Nanobody recognition of a Sphingosinithalassobacter KTSC domain

The target, a KTSC domain-containing protein or one domain of it, has the sequence: MGRLKMPLSLSDIRNVTFYKRIDPQAELLCCEVEMRGRRYFFHERSQIWSRLIRQLETLPGFRRDWRALLAKARGAGRRMVAFERSA

The starting nanobody, numbered sequentially along its chain, is: QVQLVESGGGLVQAGGSLRLSCAASGITSSIDYMGWYRQAPGKERELVAGIFSEDGTTYYADSVKGRFTISRDNAKNTVYLQMNSLKPEDTAVYYCAARLSSDPYGFYWGQGTQVTVSS

In silico complex, binder last:
């Protein structure tokens, strides 16, 4: 199930990755959150998008400039890891 | 230069209370977020509580919900953490963090204040 209740359990988050998905007409900003061994997917048109981003920004080491970094990303998938928890 | 100074840490018995304060100085733009983080030996620094300037929205770690309260005084660029029903597991160095609206990168951090909860 890709739906999460807000607010997230931030201590369970292992990875946050941003990417762009091609819709028929335009690129769509998306976010993948890994927690408790599962991956959850969100896109910028979601009702919770703004709250999700604000909550993620409280994680130590989260890349606040992820939009600019994603715009520079190269390679397949055009992904930008904004947060990754140490093992 | 931006400086964050924590105070209010110390030794307290389990079940007790402490109030932490963090004052920011050298601020050249608005602070859009302030938060408290903690780090115990051998553990990662983790969010305890945070507060956003725009609407006062707060976030708390699950382990402290109902026991800790973050608040702020915008006129003084100061944030507080009221810590009630303290447990030995709350023992850590507590750090204040602030994010400026003009700085797209990271947090400014204080030096930390030790909180030790004895059983």
């Amino acid at each position: 199930m890709g739906r999460l209740k807000m607010p997230l359990s931030l201590s369970d988050i292992r990875n946050v990755t941003f990417y762009k998905r091609i819709d028929p007409q335009a690129e769509l900003l998306c976010c993948e959150v890994e927690m408790r061994g599962r991956r959850y997917f969100f896109h910028e048109r979601s009702q919770i998008w703004s709250r999700l981003i604000r909550q993620l920004e409280t994680l130590p080491g989260f890349r606040r400039d992820w939009r600019a970094l994603l715009a520079k990303a190269r390679g397949a998938g055009r992904r930008m890891v904004a947060f990754e928890r140490s093992a | 230069q931006v400086q964050l100074v924590e105070s209010g840490g110390g030794l307290v018995q389990a079940g007790g209370s402490l109030r932490l304060s963090c004052a920011a100085s050298g601020i050249t733009s608005s602070i859009d977020y302030m938060g408290w983080y903690r780090q115990a030996p051998g553990k990662e620094r983790e969010l305890v509580a945070g507060i956003f300037s725009e609407d006062g929205t707060t976030y708390y770690a699950d382990s402290v919900k109902g026991r800790f309260t973050i608040s702020r005084d915008n006129a003084k660029n100061t944030v507080y953490l009221q810590m009630n029903s303290l447990k030995p597991e709350d023992t850590a160095v507590y750090y204040c963090a602030a994010r400026l609206s003009s700085d797209p990168y990271g947090f400014y951090w204080g030096q930390g204040t030790q909180v030790t909860v004895s059983s």

The target site combines a helical stretch carrying R51, R54, Q55, E57 and T58, a following loop with P60 and R64, and the segment from P7 to D12. All structures and outcomes here come from model predictions, not experiments.

Initially, the nanobody's Y33, F52 and F107 gather around target T58, while framework Y37 hydrogen-bonds to that threonine's backbone. Binder D32, D55 and E44 form salt bridges with target R64, R54 and R85, respectively, and binder R99 pairs with target E57. Each variant is built on and compared with the template, the best design so far.

The first variant changes F to D at position 52 in CDR2 and P to W at 104 in CDR3, and ranks worse. No reliable complex is modelled. Binder F52 lies against target R54 and T58, so aspartate may put charge where a nonpolar face is needed. The bulky tryptophan, replacing a proline that only grazes target R64 and D65, could also contribute.

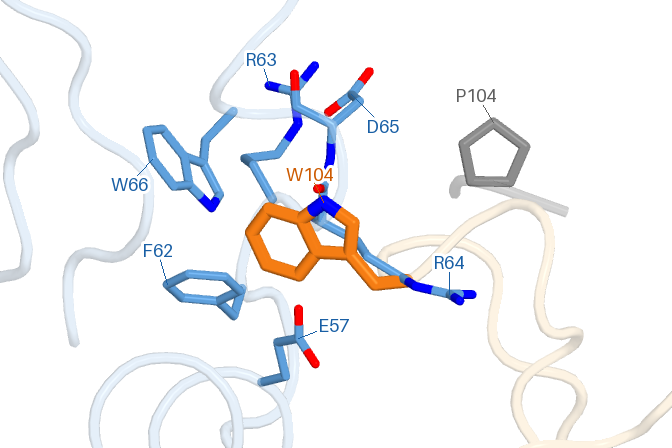
P to W at 104, overlaid on the template's pose near target R64 and D65, with the old side chain gray, the new one orange and target residues blue. Each close-up shows one of several predicted models, with close polar atoms joined by dashes; the description keeps to bonds found in a majority of the models.

Substituting F to L at 52 and Y to D at 59, also in CDR2, is predicted to impair binding. The pose becomes uncertain. Both substitutions remove aromatic rings from the interface, the tyrosine's from target P7 and Q55, so lost packing is a plausible cause.

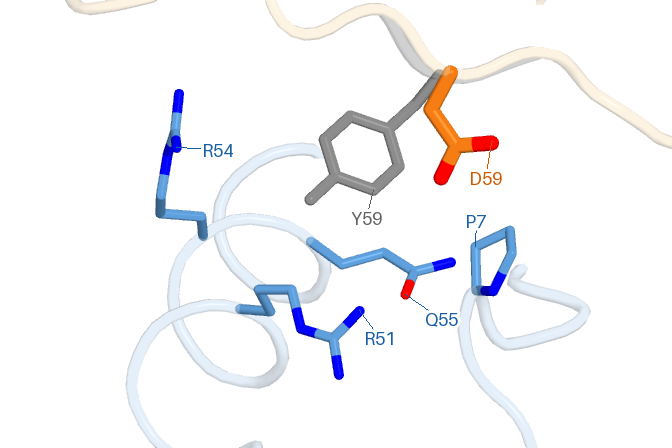
Y to D at 59, overlaid on the template's pose beside target P7 and Q55.

With Y to W at 33 in CDR1, T to E at 57 in CDR2, and Y to D at 105 and F to M at 107 in CDR3, predicted binding is stronger. Where the threonine hardly reached target R54, the glutamate forms salt bridges with both R51 and R54. Binder E54 also pairs with target R54, and binder Y59 shifts from target Q55 to L10. Binder W33 keeps the packing on target T58, D105 gains a backbone hydrogen bond to target R64, and M107 makes lighter contact than the phenylalanine did. Charge complementarity is an attractive explanation, although no substitution is isolated. This becomes the template.

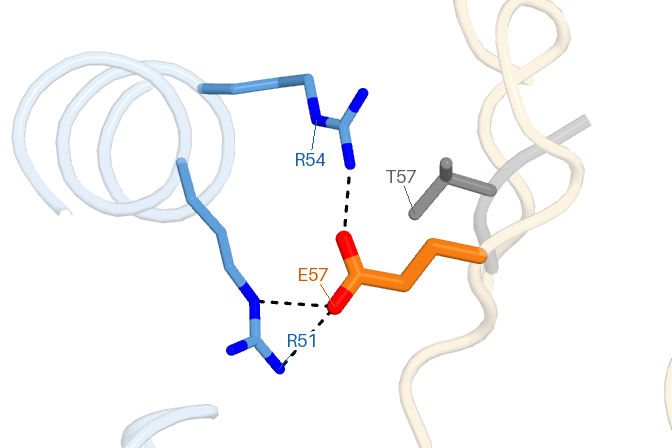
T to E at 57 with target R51 and R54.

A variant carrying D to N at 55, Y to N at 59, D to G at 105 and G to T at 106 ranks far worse. It cannot be placed with confidence. Asparagine lacks the charge that pairs binder D55 with target R54, and at 59 it offers little surface to target L10. The two CDR3 substitutions may also reshape the backbone beside target R64.

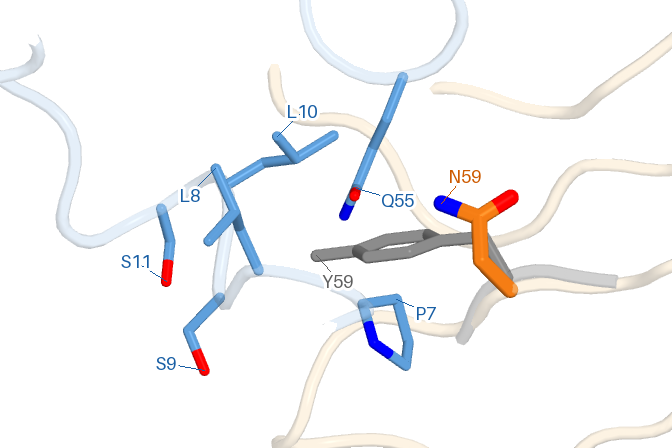
Y to N at 59, overlaid on the template's pose near target L10.

Changing W to F at 33 and R to K at 99 in CDR3 is predicted to improve binding greatly, and gives the new template. The phenylalanine still packs on target T58, and the lysine keeps the salt bridge to target E57 while also lying against the like-charged R64. Framework L47 now meets target L10, though binder D62 approaches the like-charged target D12. The smaller side chains may let the surfaces settle together, but these modest contact changes hardly explain so large a gain.

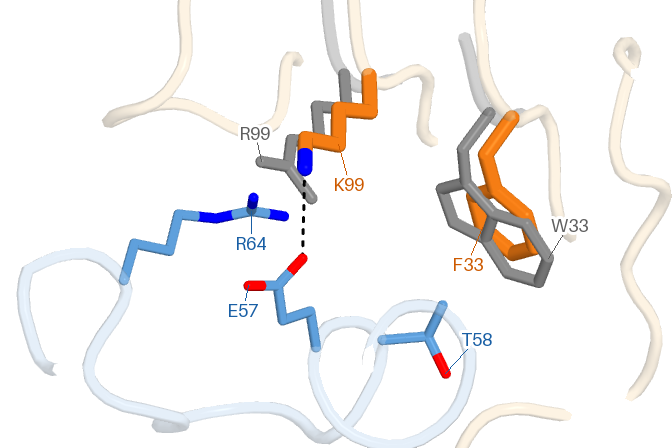
R to K at 99 and W to F at 33 with target E57, T58 and R64.

Reverting K to R at 99 together with M to L at 107 weakens predicted binding. Arginine makes the same contacts as lysine, and leucine brushes target T58 where methionine brushed E57 and R64. Binder L47 loses its packing on target L10. This fits a preference for lysine, though the leucine could equally be responsible.

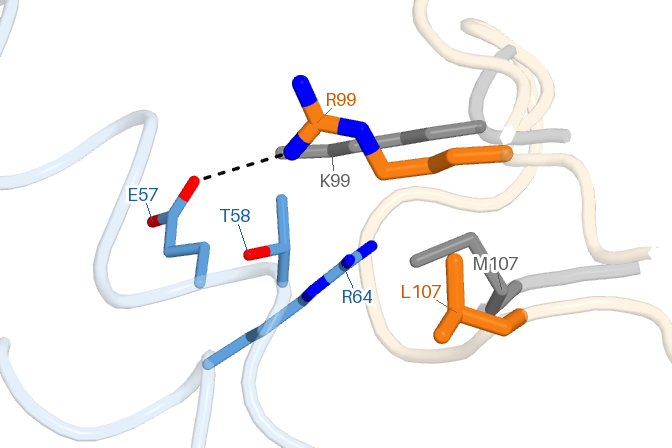
K to R at 99 and M to L at 107 with target E57, T58 and R64.

The combination of F to I at 33, E to F at 54, E to L at 57 and P to S at 104 ranks much worse. No dependable pose emerges. Two glutamates that served target R54, one also reaching R51, become hydrophobic and cannot form salt bridges. The ring at 33 also goes, and serine may loosen CDR3.

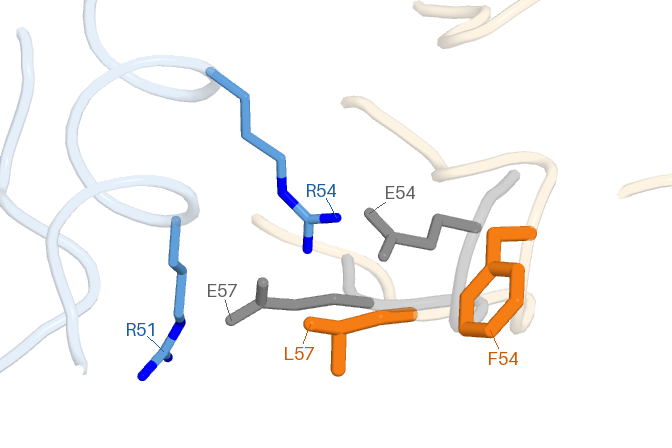
E to L at 57 and E to F at 54, overlaid on the template's pose by target R51 and R54.

For F to L at 52 with D to T at 55, predicted binding is far weaker. The model finds no convincing arrangement. Target R54 normally has the binder's ring against it and the aspartate opposite its charge, and this pair removes both kinds of support.

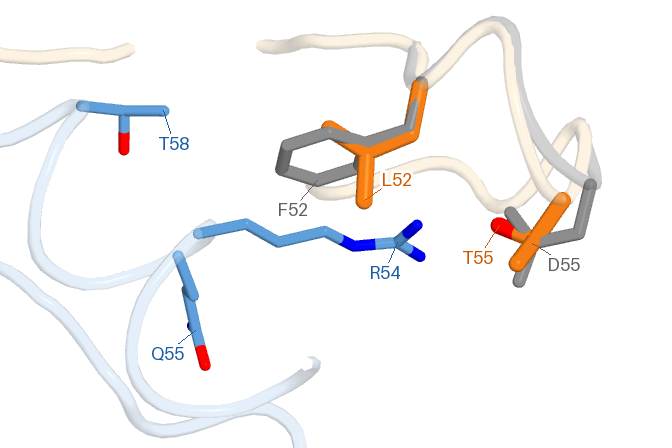
F to L at 52 and D to T at 55, overlaid on the template's pose near target R54 and T58.

Introducing F to H at 33, D to Y at 55, G to K at 106 and M to R at 107 is predicted to impair binding severely. Placement is unreliable. Besides removing an acidic partner of target R54 and making the ring at target T58 more polar, the variant adds two positive charges near target R64, where repulsion is likely.

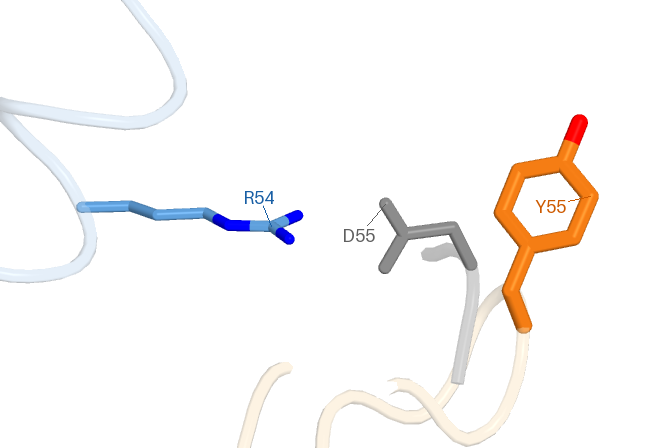
D to Y at 55, overlaid on the template's pose beside target R54.

With F to V at 52 and E to A at 57, the design ranks far below the template. Its binding mode is unresolved. Valine probably covers less of target R54 and T58 than the ring does, and alanine cannot bridge the two helix arginines.

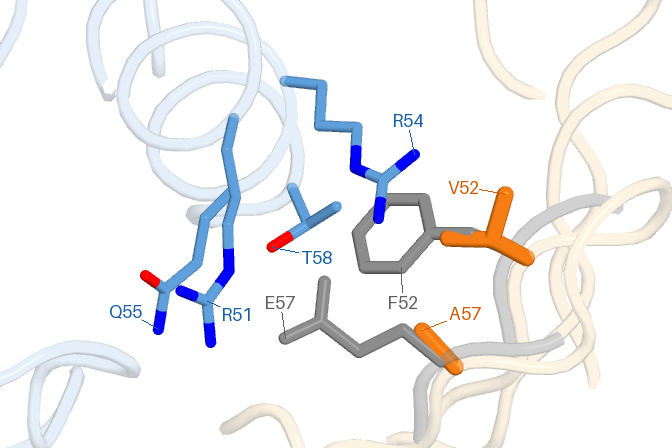
F to V at 52 and E to A at 57, overlaid on the template's pose near target R51, R54 and T58.

Replacing D with F at 105 and G with S at 106 makes predicted binding much weaker. No pose is trustworthy, yet both original residues only skim target R64, so direct contacts explain little. Loop conformation or the loss of negative charge near that arginine may matter.

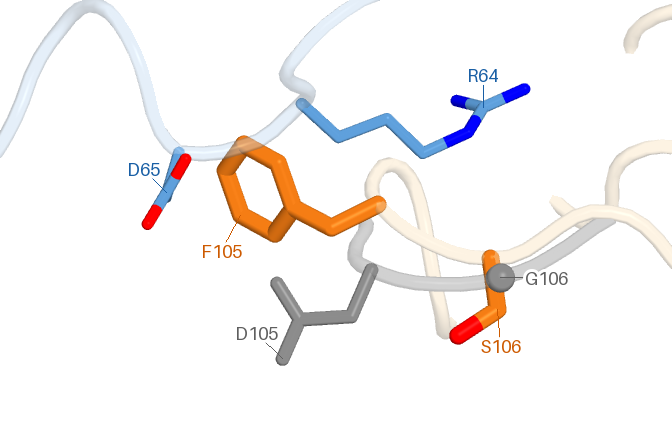
D to F at 105 and G to S at 106, overlaid on the template's pose by target R64 and D65.

The pair F to L at 33 and Y to W at 59 ranks far worse. The complex is poorly defined. Leucine may fit target T58 less well than a flat ring, while tryptophan is bulkier than the tyrosine that packs on target L10 and hydrogen-bonds to its backbone.

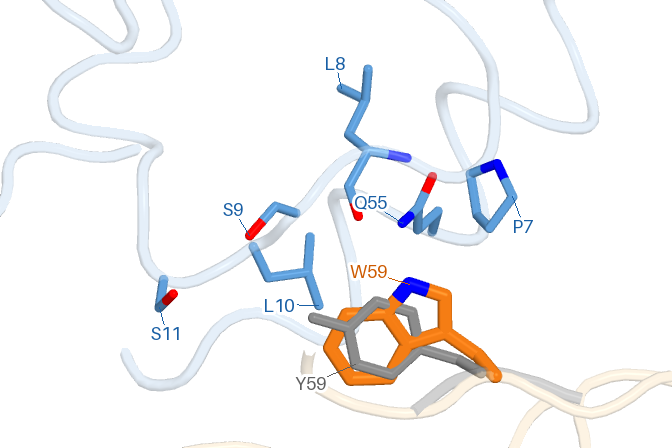
Y to W at 59, overlaid on the template's pose near target L10.

Substituting E to Y at 57 and Y to V at 59 is predicted to impair binding sharply. Again the nanobody has no secure placement. Tyrosine cannot replace the salt bridges to target R51 and R54, and the short valine probably falls short of target L10.

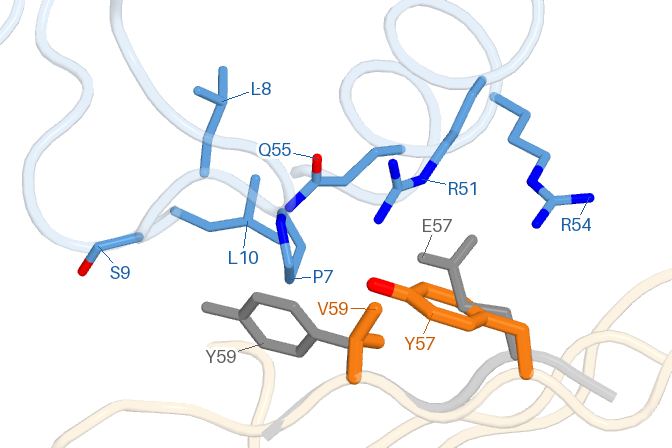
E to Y at 57 and Y to V at 59, overlaid on the template's pose among target L10, R51 and R54.

Predicted binding is far weaker with D to H at 55 and M to W at 107. The pose is not established. Histidine gives up the negative charge facing target R54, and tryptophan may crowd the space beside target E57 and R64.

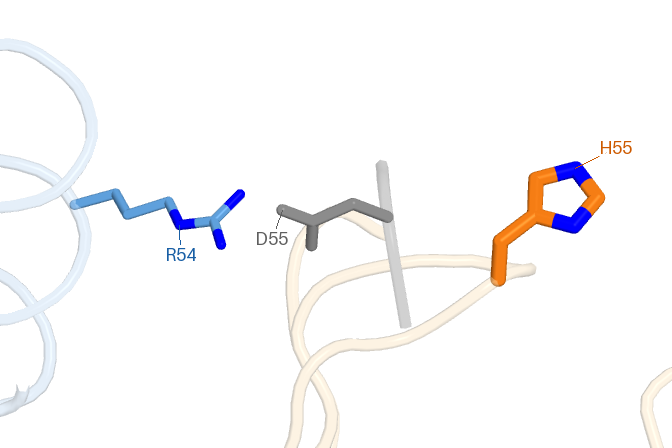
D to H at 55, overlaid on the template's pose next to target R54.

A variant with F to H at 33 and K to W at 99 ranks much worse. It yields no credible complex. Tryptophan cannot form the lysine's salt bridge with target E57, and histidine is probably a poorer partner for the methyl group of target T58.

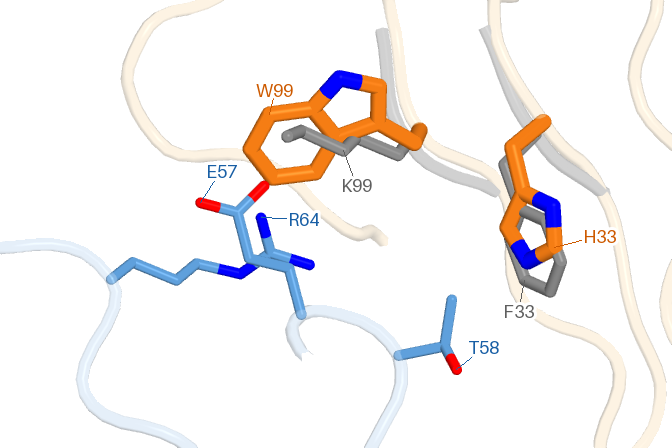
K to W at 99 and F to H at 33, overlaid on the template's pose by target E57, T58 and R64.

Combining Y to V at 59 with P to D at 104 is predicted to impair binding. Here a pose persists: valine packs on target Q55 instead of L10, and aspartate, like proline, only grazes target R64. Binder F52 and E57 gain contacts with target Q55, but binder L47 leaves target L10, R45 leaves target P60, and K99 loses its salt bridge. Since valine can be accommodated, the earlier loss of pose with valine at 59 probably owed something to the tyrosine at 57.

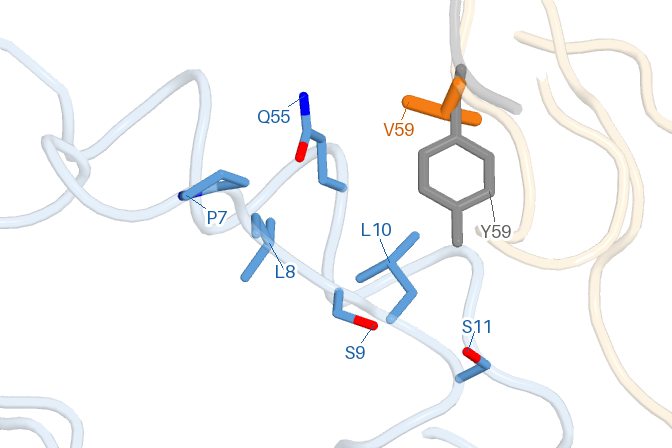
Y to V at 59 with target L10 and Q55.

Changing F to Y at 52 and D to I at 55 ranks far worse. The orientation is left in doubt. Tyrosine keeps the ring, though its hydroxyl may not fit, while isoleucine removes a salt bridge to target R54. Every variant lacking the binder's D55 fares badly, but always with other substitutions present.

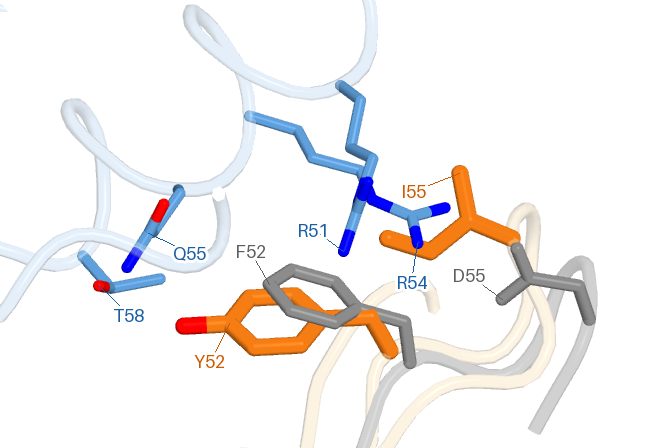
F to Y at 52 and D to I at 55, overlaid on the template's pose near target R54 and T58.

With Y to M at 59 and G to A at 106, predicted binding is stronger. Methionine gives up the tyrosine's hydrogen bond but packs on target L8, L10 and Q55 together, and binder F52 and E57 also gain contacts with Q55. Alanine, like glycine, scarcely meets target R64. A flexible nonpolar chain may suit this patch better than the rings or short side chains tried, although alanine could help by steadying CDR3. Both substitutions are kept.

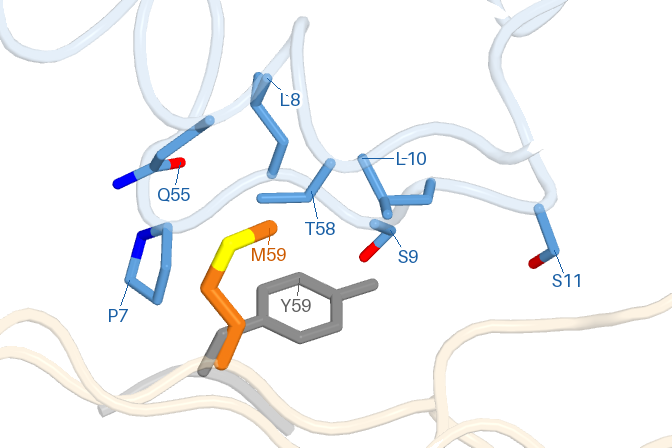
Y to M at 59 with target L8, L10 and Q55.

This variant is the best overall, ranking far above the start with a confidently modelled interface. It differs by F33, E57, M59, K99, D105, A106 and M107, and reads: QVQLVESGGGLVQAGGSLRLSCAASGITSSIDFMGWYRQAPGKERELVAGIFSEDGETMYADSVKGRFTISRDNAKNTVYLQMNSLKPEDTAVYYCAAKLSSDPDAMYWGQGTQVTVSS

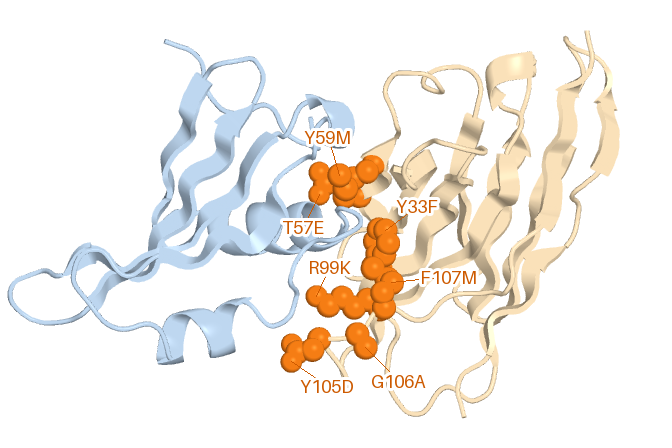
The final complex, with the target pale blue, the nanobody pale orange and side chains that differ from the start as orange spheres.

The predictions favor an acidic CDR2, with binder E54, D55 and E57 facing target R54 and the last also reaching R51. They favor phenylalanines at binder positions 33 and 52 against target T58, methionine at 59 spanning target L8, L10 and Q55, and lysine at 99 opposite target E57. Framework Y37 and L47, never varied, add packing on target P60 and L10. Near target R64, the preferred CDR3 has P104, D105, a small residue at 106 and M107. Since substitutions always came in groups, these preferences are inferences, as are the things to avoid: neutralizing the CDR2 acids, replacing the rings at 33 and 52 with aliphatic or polar side chains, and adding bulk or further positive charge beside target R64.